Biochemist: The target is a putative quinol monooxygenase from Microbacteriaceae, and the binder is a nanobody, numbered sequentially rather than by an antibody scheme.

Target: MNDDPVAAGQAPVDLIARIRAGRGHEESVAGLLAEYGQHVSRSPGTLRFEVYRDADDSSRFVVLERYADQAAFEHHLADPANAEFNGAIAGMVTGASELQFLRS

Starting binder: QVQLQESGGGLVQAGGSLRLSCKASGITFSKYLMTWYRQAPGKERELVALIYKNGGPQTVDSVKGRFTISRDNVQNTVYLEMNNLKPEDTAVYYCNALDSDTKESYWGQGTQVTVSS

This is the structural model for those sequences.
């Protein structure tokens, strides 16, 4: 590493991720996301990773996420499974996935 | 020697546009997750947008529709197109390169963006 990392906050990190499956990819995205969610939930720094489907639009997925702190969230980003999952769904989704960080 | 060099920052009026660039050297750029972070005075550094090695962009909700991240693996550069800038976008913007296989991470030195109202 060529520089010091960003100073990590100690407060939990809460966010909502929103993903839109393209037409015909709804069930593939659902399956990949469920499998990925099982993996993420096993990480010690992951306090919540709950996958939901929009009740009215089966192409829309919402993930409720909570990590112990900023370092745990960054560890999640660095997990090879994260890159693998995002690579697998890249051709199956429309637009950029949206991240909404929350404060209590 | 790994280097990430941000450029394209500056002073702009609200509603204006800027394009940030981050040029990488000393790494195999195409294998990296590229992320833009920003840090405003008195705040912790926050994620703005990221793009995976195979094109999966993600953005934070507060910049949706205004900011677009992209990458050029031939020129080893990641971009942040910023439109409809607001005073709350004022910050130092940093790029980060992360290799998920090795967990190696590199930071640029930052570029200042100042949005006047």
């Amino acid at each position: 590493m060529n520089d010091d990392p960003v100073a990590a906050g100690q407060a939990p990190v809460d966010l909502i991720a929103r993903i839109r499956a393209g037409r015909g990819h709804e069930e593939s995205v659902a399956g990949l996301l469920a499998e990925y969610g099982q993996h993420v939930s096993r990480s010690p720094g992951t306090l919540r990773f709950e996958v939901y489907r929009d009740a009215d639009d089966s192409s829309r997925f919402v993930v409720l996420e909570r990590y112990a702190d900023q370092a745990a969230f960054e560890h999640h980003l660095a997990d090879p499974a994260n890159a693998e999952f995002n690579g697998a769904i890249a051709g199956m989704v429309t637009g950029a996935s949206e991240l909404q960080f929350l404060r209590s | 020697q790994v280097q990430l060099q941000e450029s394209g920052g500056g002073l702009v009026q609200a509603g204006g546009s800027l394009r940030l660039s981050c040029k990488a050297s000393g790494i195999t750029f195409s294998k990296y997750l590229m992320t833009w972070y920003r840090q405003a005075p008195g705040k912790e550094r926050e994620l703005v947008a990221l793009i995976y090695k195979n094109g999966g962009p993600q953005t934070v909700d507060s910049v949706k529709g205004r900011f677009t991240i992209s990458r050029d693996n031939v020129q080893n550069t990641v971009y942040l197109e910023m439109n409809n800038l607001k005073p709350e976008d004022t910050a130092v913007y940093y790029c980060n390169a992360l290799d998920s296989d090795t967990k190696e991470s590199y930071w640029g030195q930052g570029t200042q963006v100042t949005v006047s109202s």

What is the site like?

Structural biologist: It has helices beside a strand. The binder's Pro57, Thr59 and Asp61 pair backbone to backbone with that strand at target Ser97 and Leu99, while CDR2 and CDR3 side chains meet the helices. All structures and binding effects here are computed, not measured.

Biochemist: The first trial is L50F/Y52F/S105D. Binder Tyr52 hydrogen-bonds to target Asn82 and Asn86, while Leu50 grazes target Leu77 and Ser105 the target's N-terminus. Does this help or harm?

Structural biologist: It harms predicted binding, so the starting design stays. Both phenylalanines rest against target Leu77, but position 52 loses its hydrogen bonds. The extra packing may not repay the missing hydroxyl.

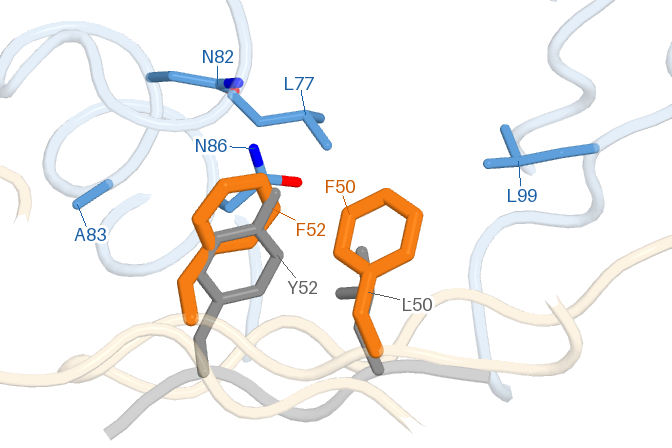
Y52F and L50F near target Leu77, Asn82 and Asn86, with old side chains gray, new ones orange and target residues blue. These views use one predicted model apiece and draw its polar contacts as dashes; the description keeps to bonds found in a majority of the models.

Biochemist: In G56P/Y106I, binder Gly56 has no lasting contact, and Tyr106, in CDR3, touches target Met1. Would this be a step backward?

Structural biologist: No, a predicted step forward, and it becomes the running best. Pro56, in CDR2, nestles against target Asn86, Ile89, Ala90 and Val93, while Ile106 has no stable partner. The proline ring plausibly covers this largely nonpolar patch and stiffens the loop, though neither mutation is tested alone.

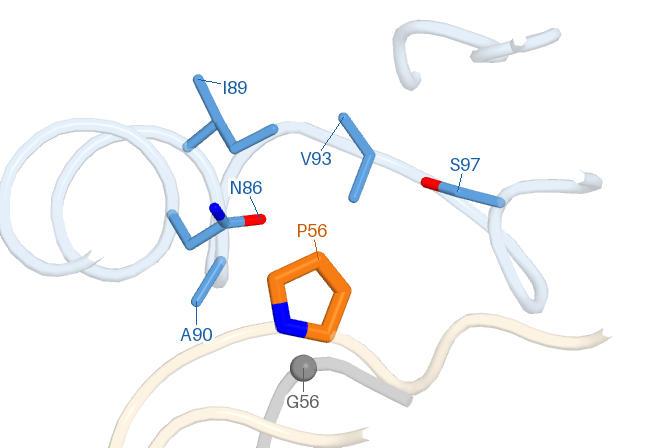
G56P near target Asn86, Ile89, Ala90 and Val93.

Biochemist: P56W/S105L replaces that proline and binder Ser105, now out of contact. Is binding weaker than with the running best, or stronger?

Structural biologist: Much weaker, the prediction says. Trp56 reaches the same patch and hydrogen-bonds to the backbone of target Gly95, but binder Tyr52 and Lys103 lose bonds to the target's backbone. The bulky ring may displace its neighbours.

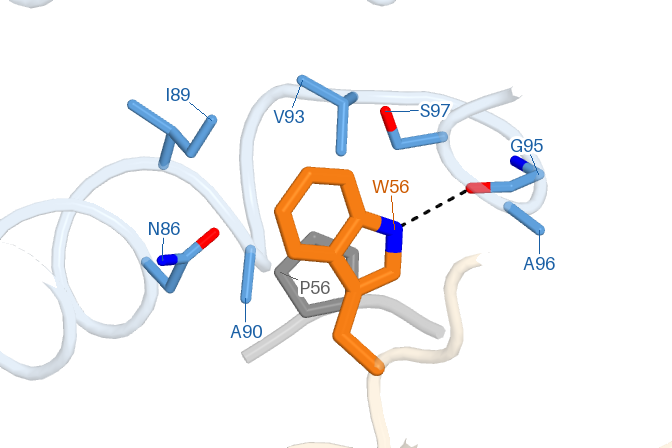
P56W near target Ile89, Val93 and Gly95.

Biochemist: Y52Q/S100N/S105P changes Ser105 again, along with binder Tyr52, now bonded to target Leu77 and Asn82, and binder Ser100, which touches target Ala78. Does it bind better?

Structural biologist: Yes, it is predicted to, and all three mutations carry forward. Gln52 keeps both bonds, and Asn100, in CDR3, hydrogen-bonds to the target backbone at Leu77, Ala78 and Asp79. Pro105 has no lasting contact. Amides probably suit the exposed backbone where this helix ends, but the credit can't be divided.

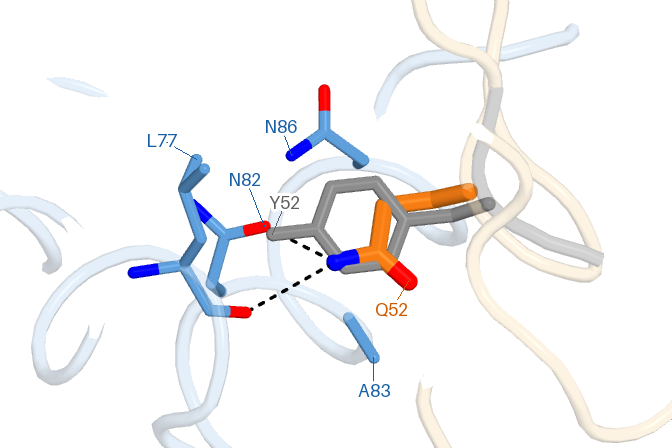
Y52Q near target Leu77, Asn82, Ala83 and Asn86.

Biochemist: P56Y/I106E swaps the binder's proline on the nonpolar patch and its noncontacting Ile106. Does it disrupt association?

Structural biologist: Yes, modelled association is badly disrupted. Tyr56 bonds to target Ser97 but misses Ile89 and Val93, and binder Pro57 loses its strand pairing. Tyrosine seems to fit this turn poorly. Glu106 stays clear of the target.

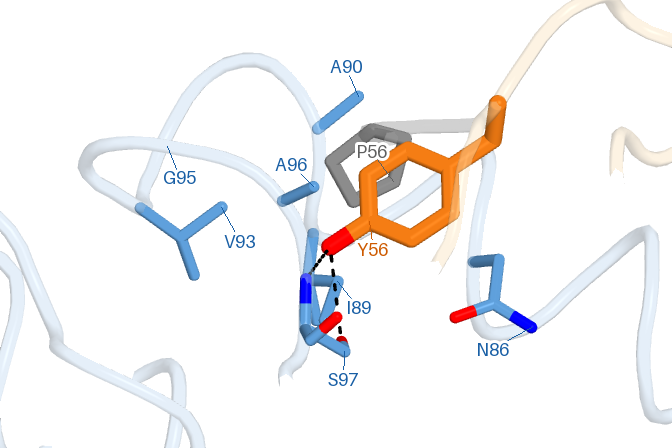
P56Y near target Ile89, Val93 and Ser97.

Biochemist: Take L50V/Q58H/T59W, in CDR2. Binder Leu50 touches target Leu77, Gln58 bonds to target Asn86, and Thr59 pairs with the strand. Tell me plainly, help or harm?

Structural biologist: Harm, and the predicted loss is large. His58 and Trp59 keep those bonds, but the shorter Val50 leaves target Leu77, and binder Asn100 loses its bonds to target Leu77 and Asp79. A looser hold on that helix may be responsible.

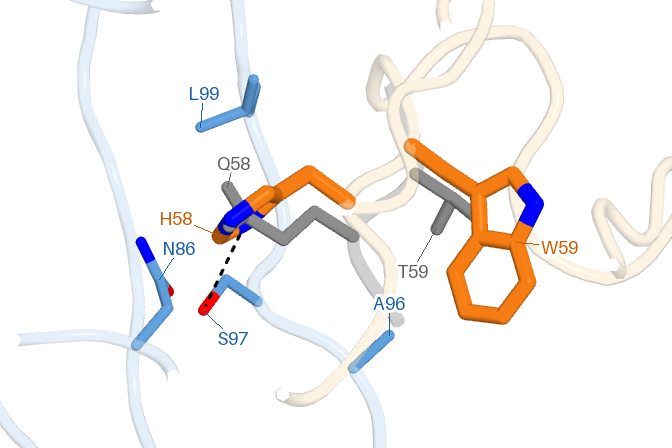
Q58H and T59W near target Asn86, Ala96, Ser97 and Leu99.

Biochemist: P57Y/Q58V changes that same glutamine and binder Pro57, which lies against target Ala96 and pairs with Ser97. Is that a step backward?

Structural biologist: Yes, computed binding worsens sharply. Tyr57 still touches target Ala96 but loses the pairing, and valine's side chain cannot bond to target Asn86. Binder Pro56 also slips off target Ala90 and Val93, suggesting that its neighbours help position it.

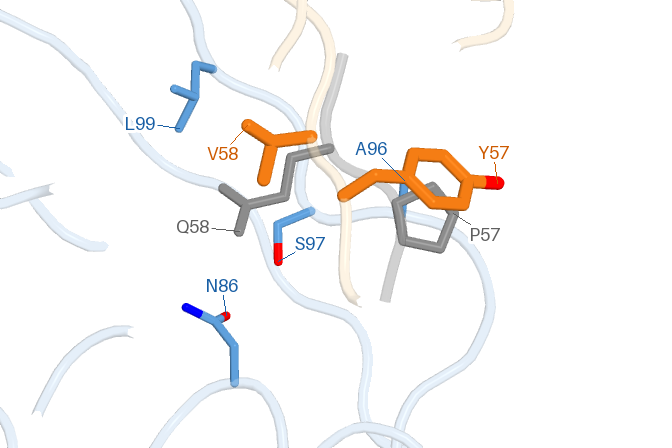
Q58V and P57Y near target Asn86, Ala96 and Ser97.

Biochemist: Q52Y/P57I/L98R restores the binder's tyrosine beside target Asn82, replaces the strand-pairing Pro57, and changes CDR3's Leu98, which touches target Ala78. Weaker or stronger?

Structural biologist: Far weaker, by prediction. Arg98 gains a salt bridge to target Glu74, but Ile57 loses the strand pairing and Tyr52 lacks the bond to target Leu77. Binder Pro56 again partly leaves its patch. The new charge pair apparently cannot make up for an unsettled CDR2.

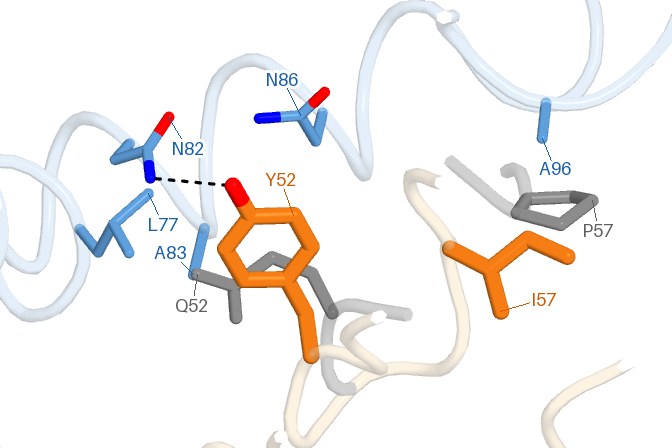
Q52Y and P57I near target Leu77, Asn82 and Ala96.

Biochemist: P56E/T59P/L98I alters the binder's contacts with the nonpolar patch, the strand and target Ala78, respectively. Does it bind better?

Structural biologist: No, it is expected to bind far worse. No reliable arrangement of the complex emerges, so there are no contacts to read. Chemically, glutamate would bring charge to a nonpolar surface, and proline at 59 would remove a backbone NH available for strand pairing.

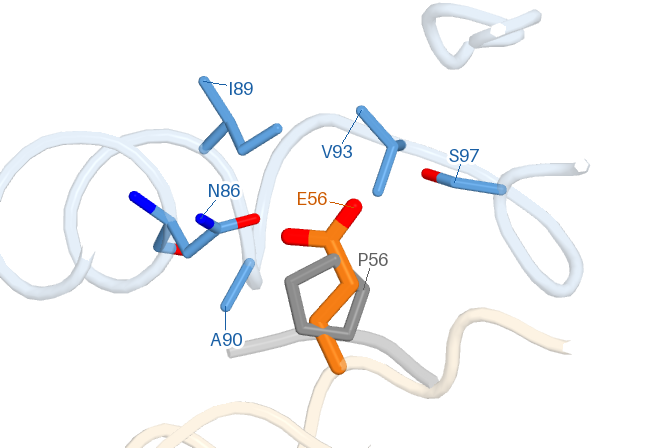
P56E laid onto the earlier design's pose, near target Ile89, Ala90 and Val93.

Biochemist: P56V/P57I/N100G replaces the binder's prolines on the patch and strand, plus its asparagine at the helix end. Is association disrupted?

Structural biologist: Yes, severely in the prediction, and the binder shifts position. Of the patch, Val56 keeps only target Asn86, while Ile57 and Gly100 merely brush the surface. Losing both rings and the amide probably loosens two footholds at once.

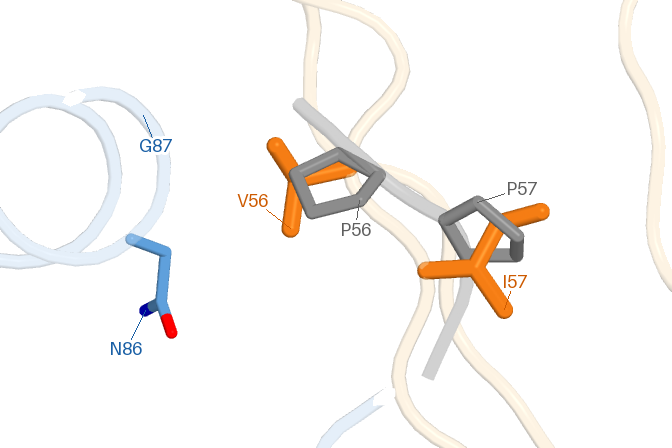
P56V and P57I near target Asn86 and Gly87, with the old binder laid onto the new pose.

Biochemist: In L50I/P56Q, binder Leu50 starts against target Leu77 and Pro56 on its patch. Does the pair help or harm?

Structural biologist: It harms modelled binding. Ile50 still meets target Leu77, but the binder moves, Gln56 misses target Ile89 and Val93, and binder Pro57 comes unpaired. A flexible, polar side chain seems a poor substitute for the ring.

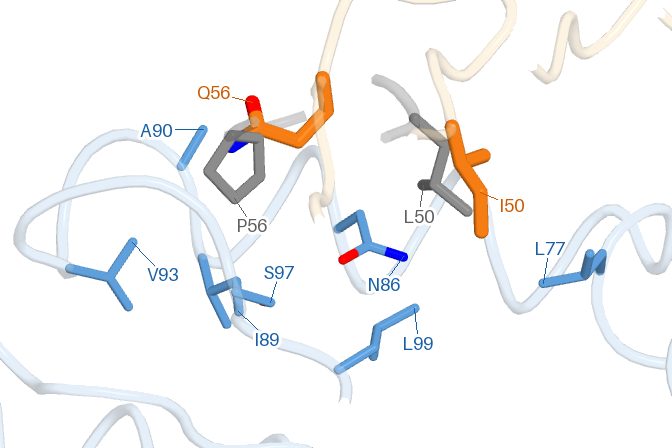
P56Q and L50I near target Leu77, Ile89 and Val93.

Biochemist: P56S/L98V puts smaller binder residues at the patch and against target Ala78. Would that set the binder back?

Structural biologist: Yes, predicted binding falls a long way. Val98 still touches target Ala78, but Ser56 only skims target Asn86 and Ala90, and binder Gln52 and Gln58 lose hydrogen bonds. Serine likely offers neither proline's nonpolar surface nor its rigidity.

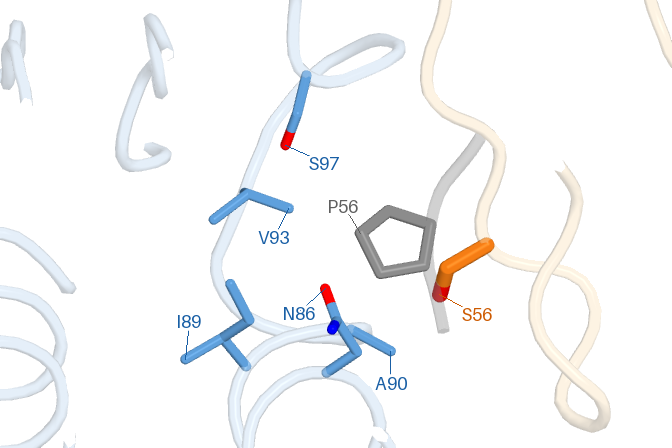
P56S near target Asn86, Ile89, Ala90 and Val93.

Biochemist: What about K53R/G55L, in CDR2? Binder Lys53 grazes target Ala83, and Gly55 lightly meets target Asn86, Gly87 and Ala90. Weaker than the running best, or stronger?

Structural biologist: Much weaker, as computed. Arg53 finds no stable partner. Leu55 leans on target Asn86, while binder Gln52 loses that contact and its bonds to target Leu77 and Asn82. A side chain at 55 may crowd the helix or distort the turn.

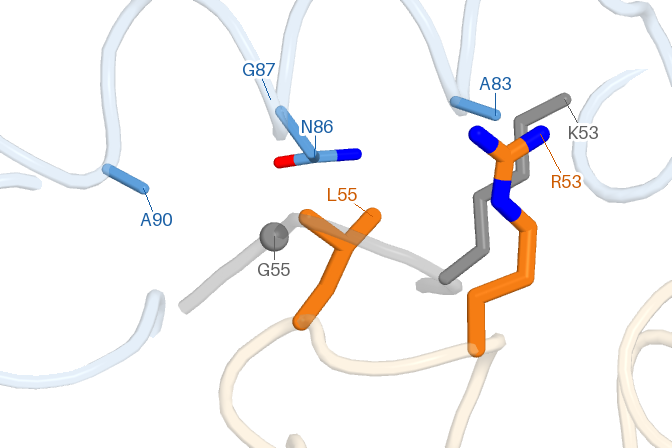
G55L and K53R near target Ala83, Asn86, Gly87 and Ala90.

Biochemist: L50F/Q52I/G55L changes that glycine, the binder's leucine on target Leu77, and its glutamine bonded to target Leu77 and Asn82. Is binding any better?

Structural biologist: No, it is predicted to be far worse, with no trustworthy placement on the target. Isoleucine cannot make glutamine's side-chain hydrogen bonds, and the other mutations add bulk, but that explanation rests on chemistry alone.

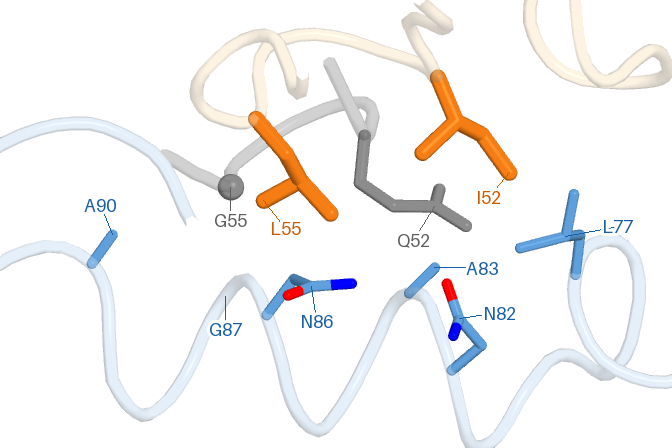
Q52I and G55L near target Leu77, Asn82, Asn86 and Gly87.

Biochemist: G55D/L98D puts aspartates at binder Gly55, beside the helix, and Leu98, on target Ala78. Does that disrupt association?

Structural biologist: Yes, predicted association suffers greatly, and the complex is too uncertain to show contacts. Burying carboxylates against uncharged surfaces could be costly, though either mutation might dominate.

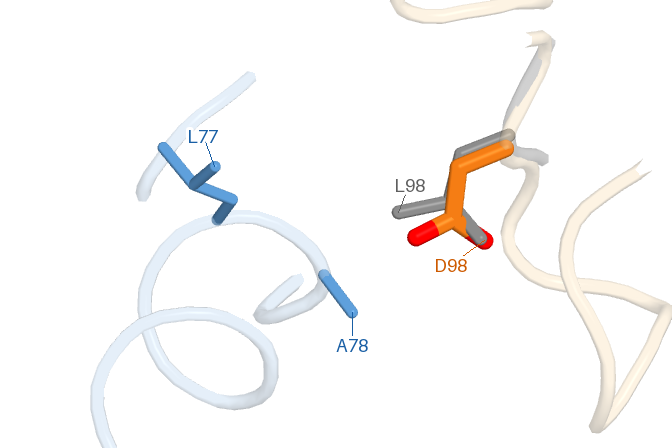
L98D laid onto the earlier design's pose, near target Leu77 and Ala78.

Biochemist: Q52T/L98W replaces the binder's glutamine bridging target Leu77 and Asn82, and its leucine on target Ala78. Help or harm?

Structural biologist: Considerable harm to expected binding, again without a dependable structure. Threonine may be too short to make the bridge, and tryptophan too large for leucine's place.

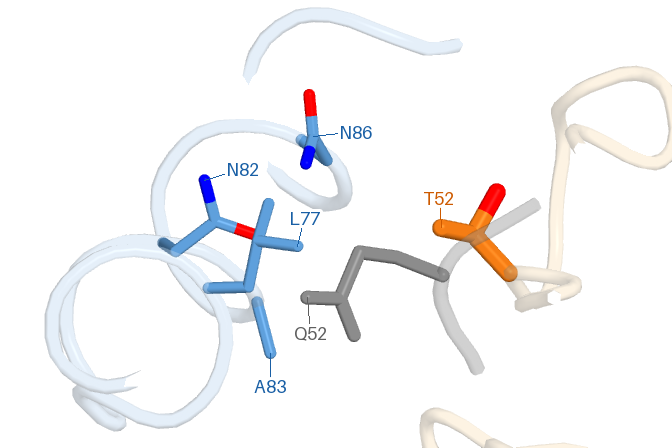
Q52T near target Leu77, Asn82, Ala83 and Asn86.

Biochemist: Which design is best overall?

Structural biologist: The one carrying Y52Q/G56P/S100N/S105P/Y106I. It is predicted to bind far better than the start, with a confidently modelled interface.

Final binder: QVQLQESGGGLVQAGGSLRLSCKASGITFSKYLMTWYRQAPGKERELVALIQKNGPPQTVDSVKGRFTISRDNVQNTVYLEMNNLKPEDTAVYYCNALDNDTKEPIWGQGTQVTVSS

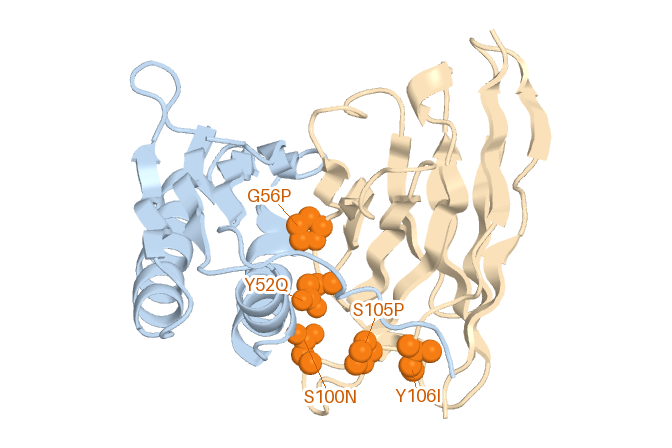
The whole final complex, with the target pale blue, the binder pale orange and side chains that differ from the start as orange spheres.

Biochemist: So what does this target want from a binder?

Structural biologist: The predictions favor backbone pairing from binder positions 57, 59 and 61 to target Ser97 and Leu99, next to a compact, rigid Pro56 on target Ile89, Ala90 and Val93. They favor amides at binder 52, 58 and 100, bonding to target Asn82, Asn86 and the backbone from Leu77 to Asp79, and leucines at binder 50 and 98 against target Leu77 and Ala78. In the unmutated framework, Leu47 and Val60 cover target Phe101, and Lys64 forms a salt bridge with target Glu98.

They disfavor variants that replace binder Pro56 or Pro57, give Gly55 a side chain, strip the polar reach from position 52, or put charge or bulk at 98. Those mutations always come with others, so individual blame is an inference. Still, an added contact repeatedly fails to rescue predicted binding when the hold on the helices or the strand loosens.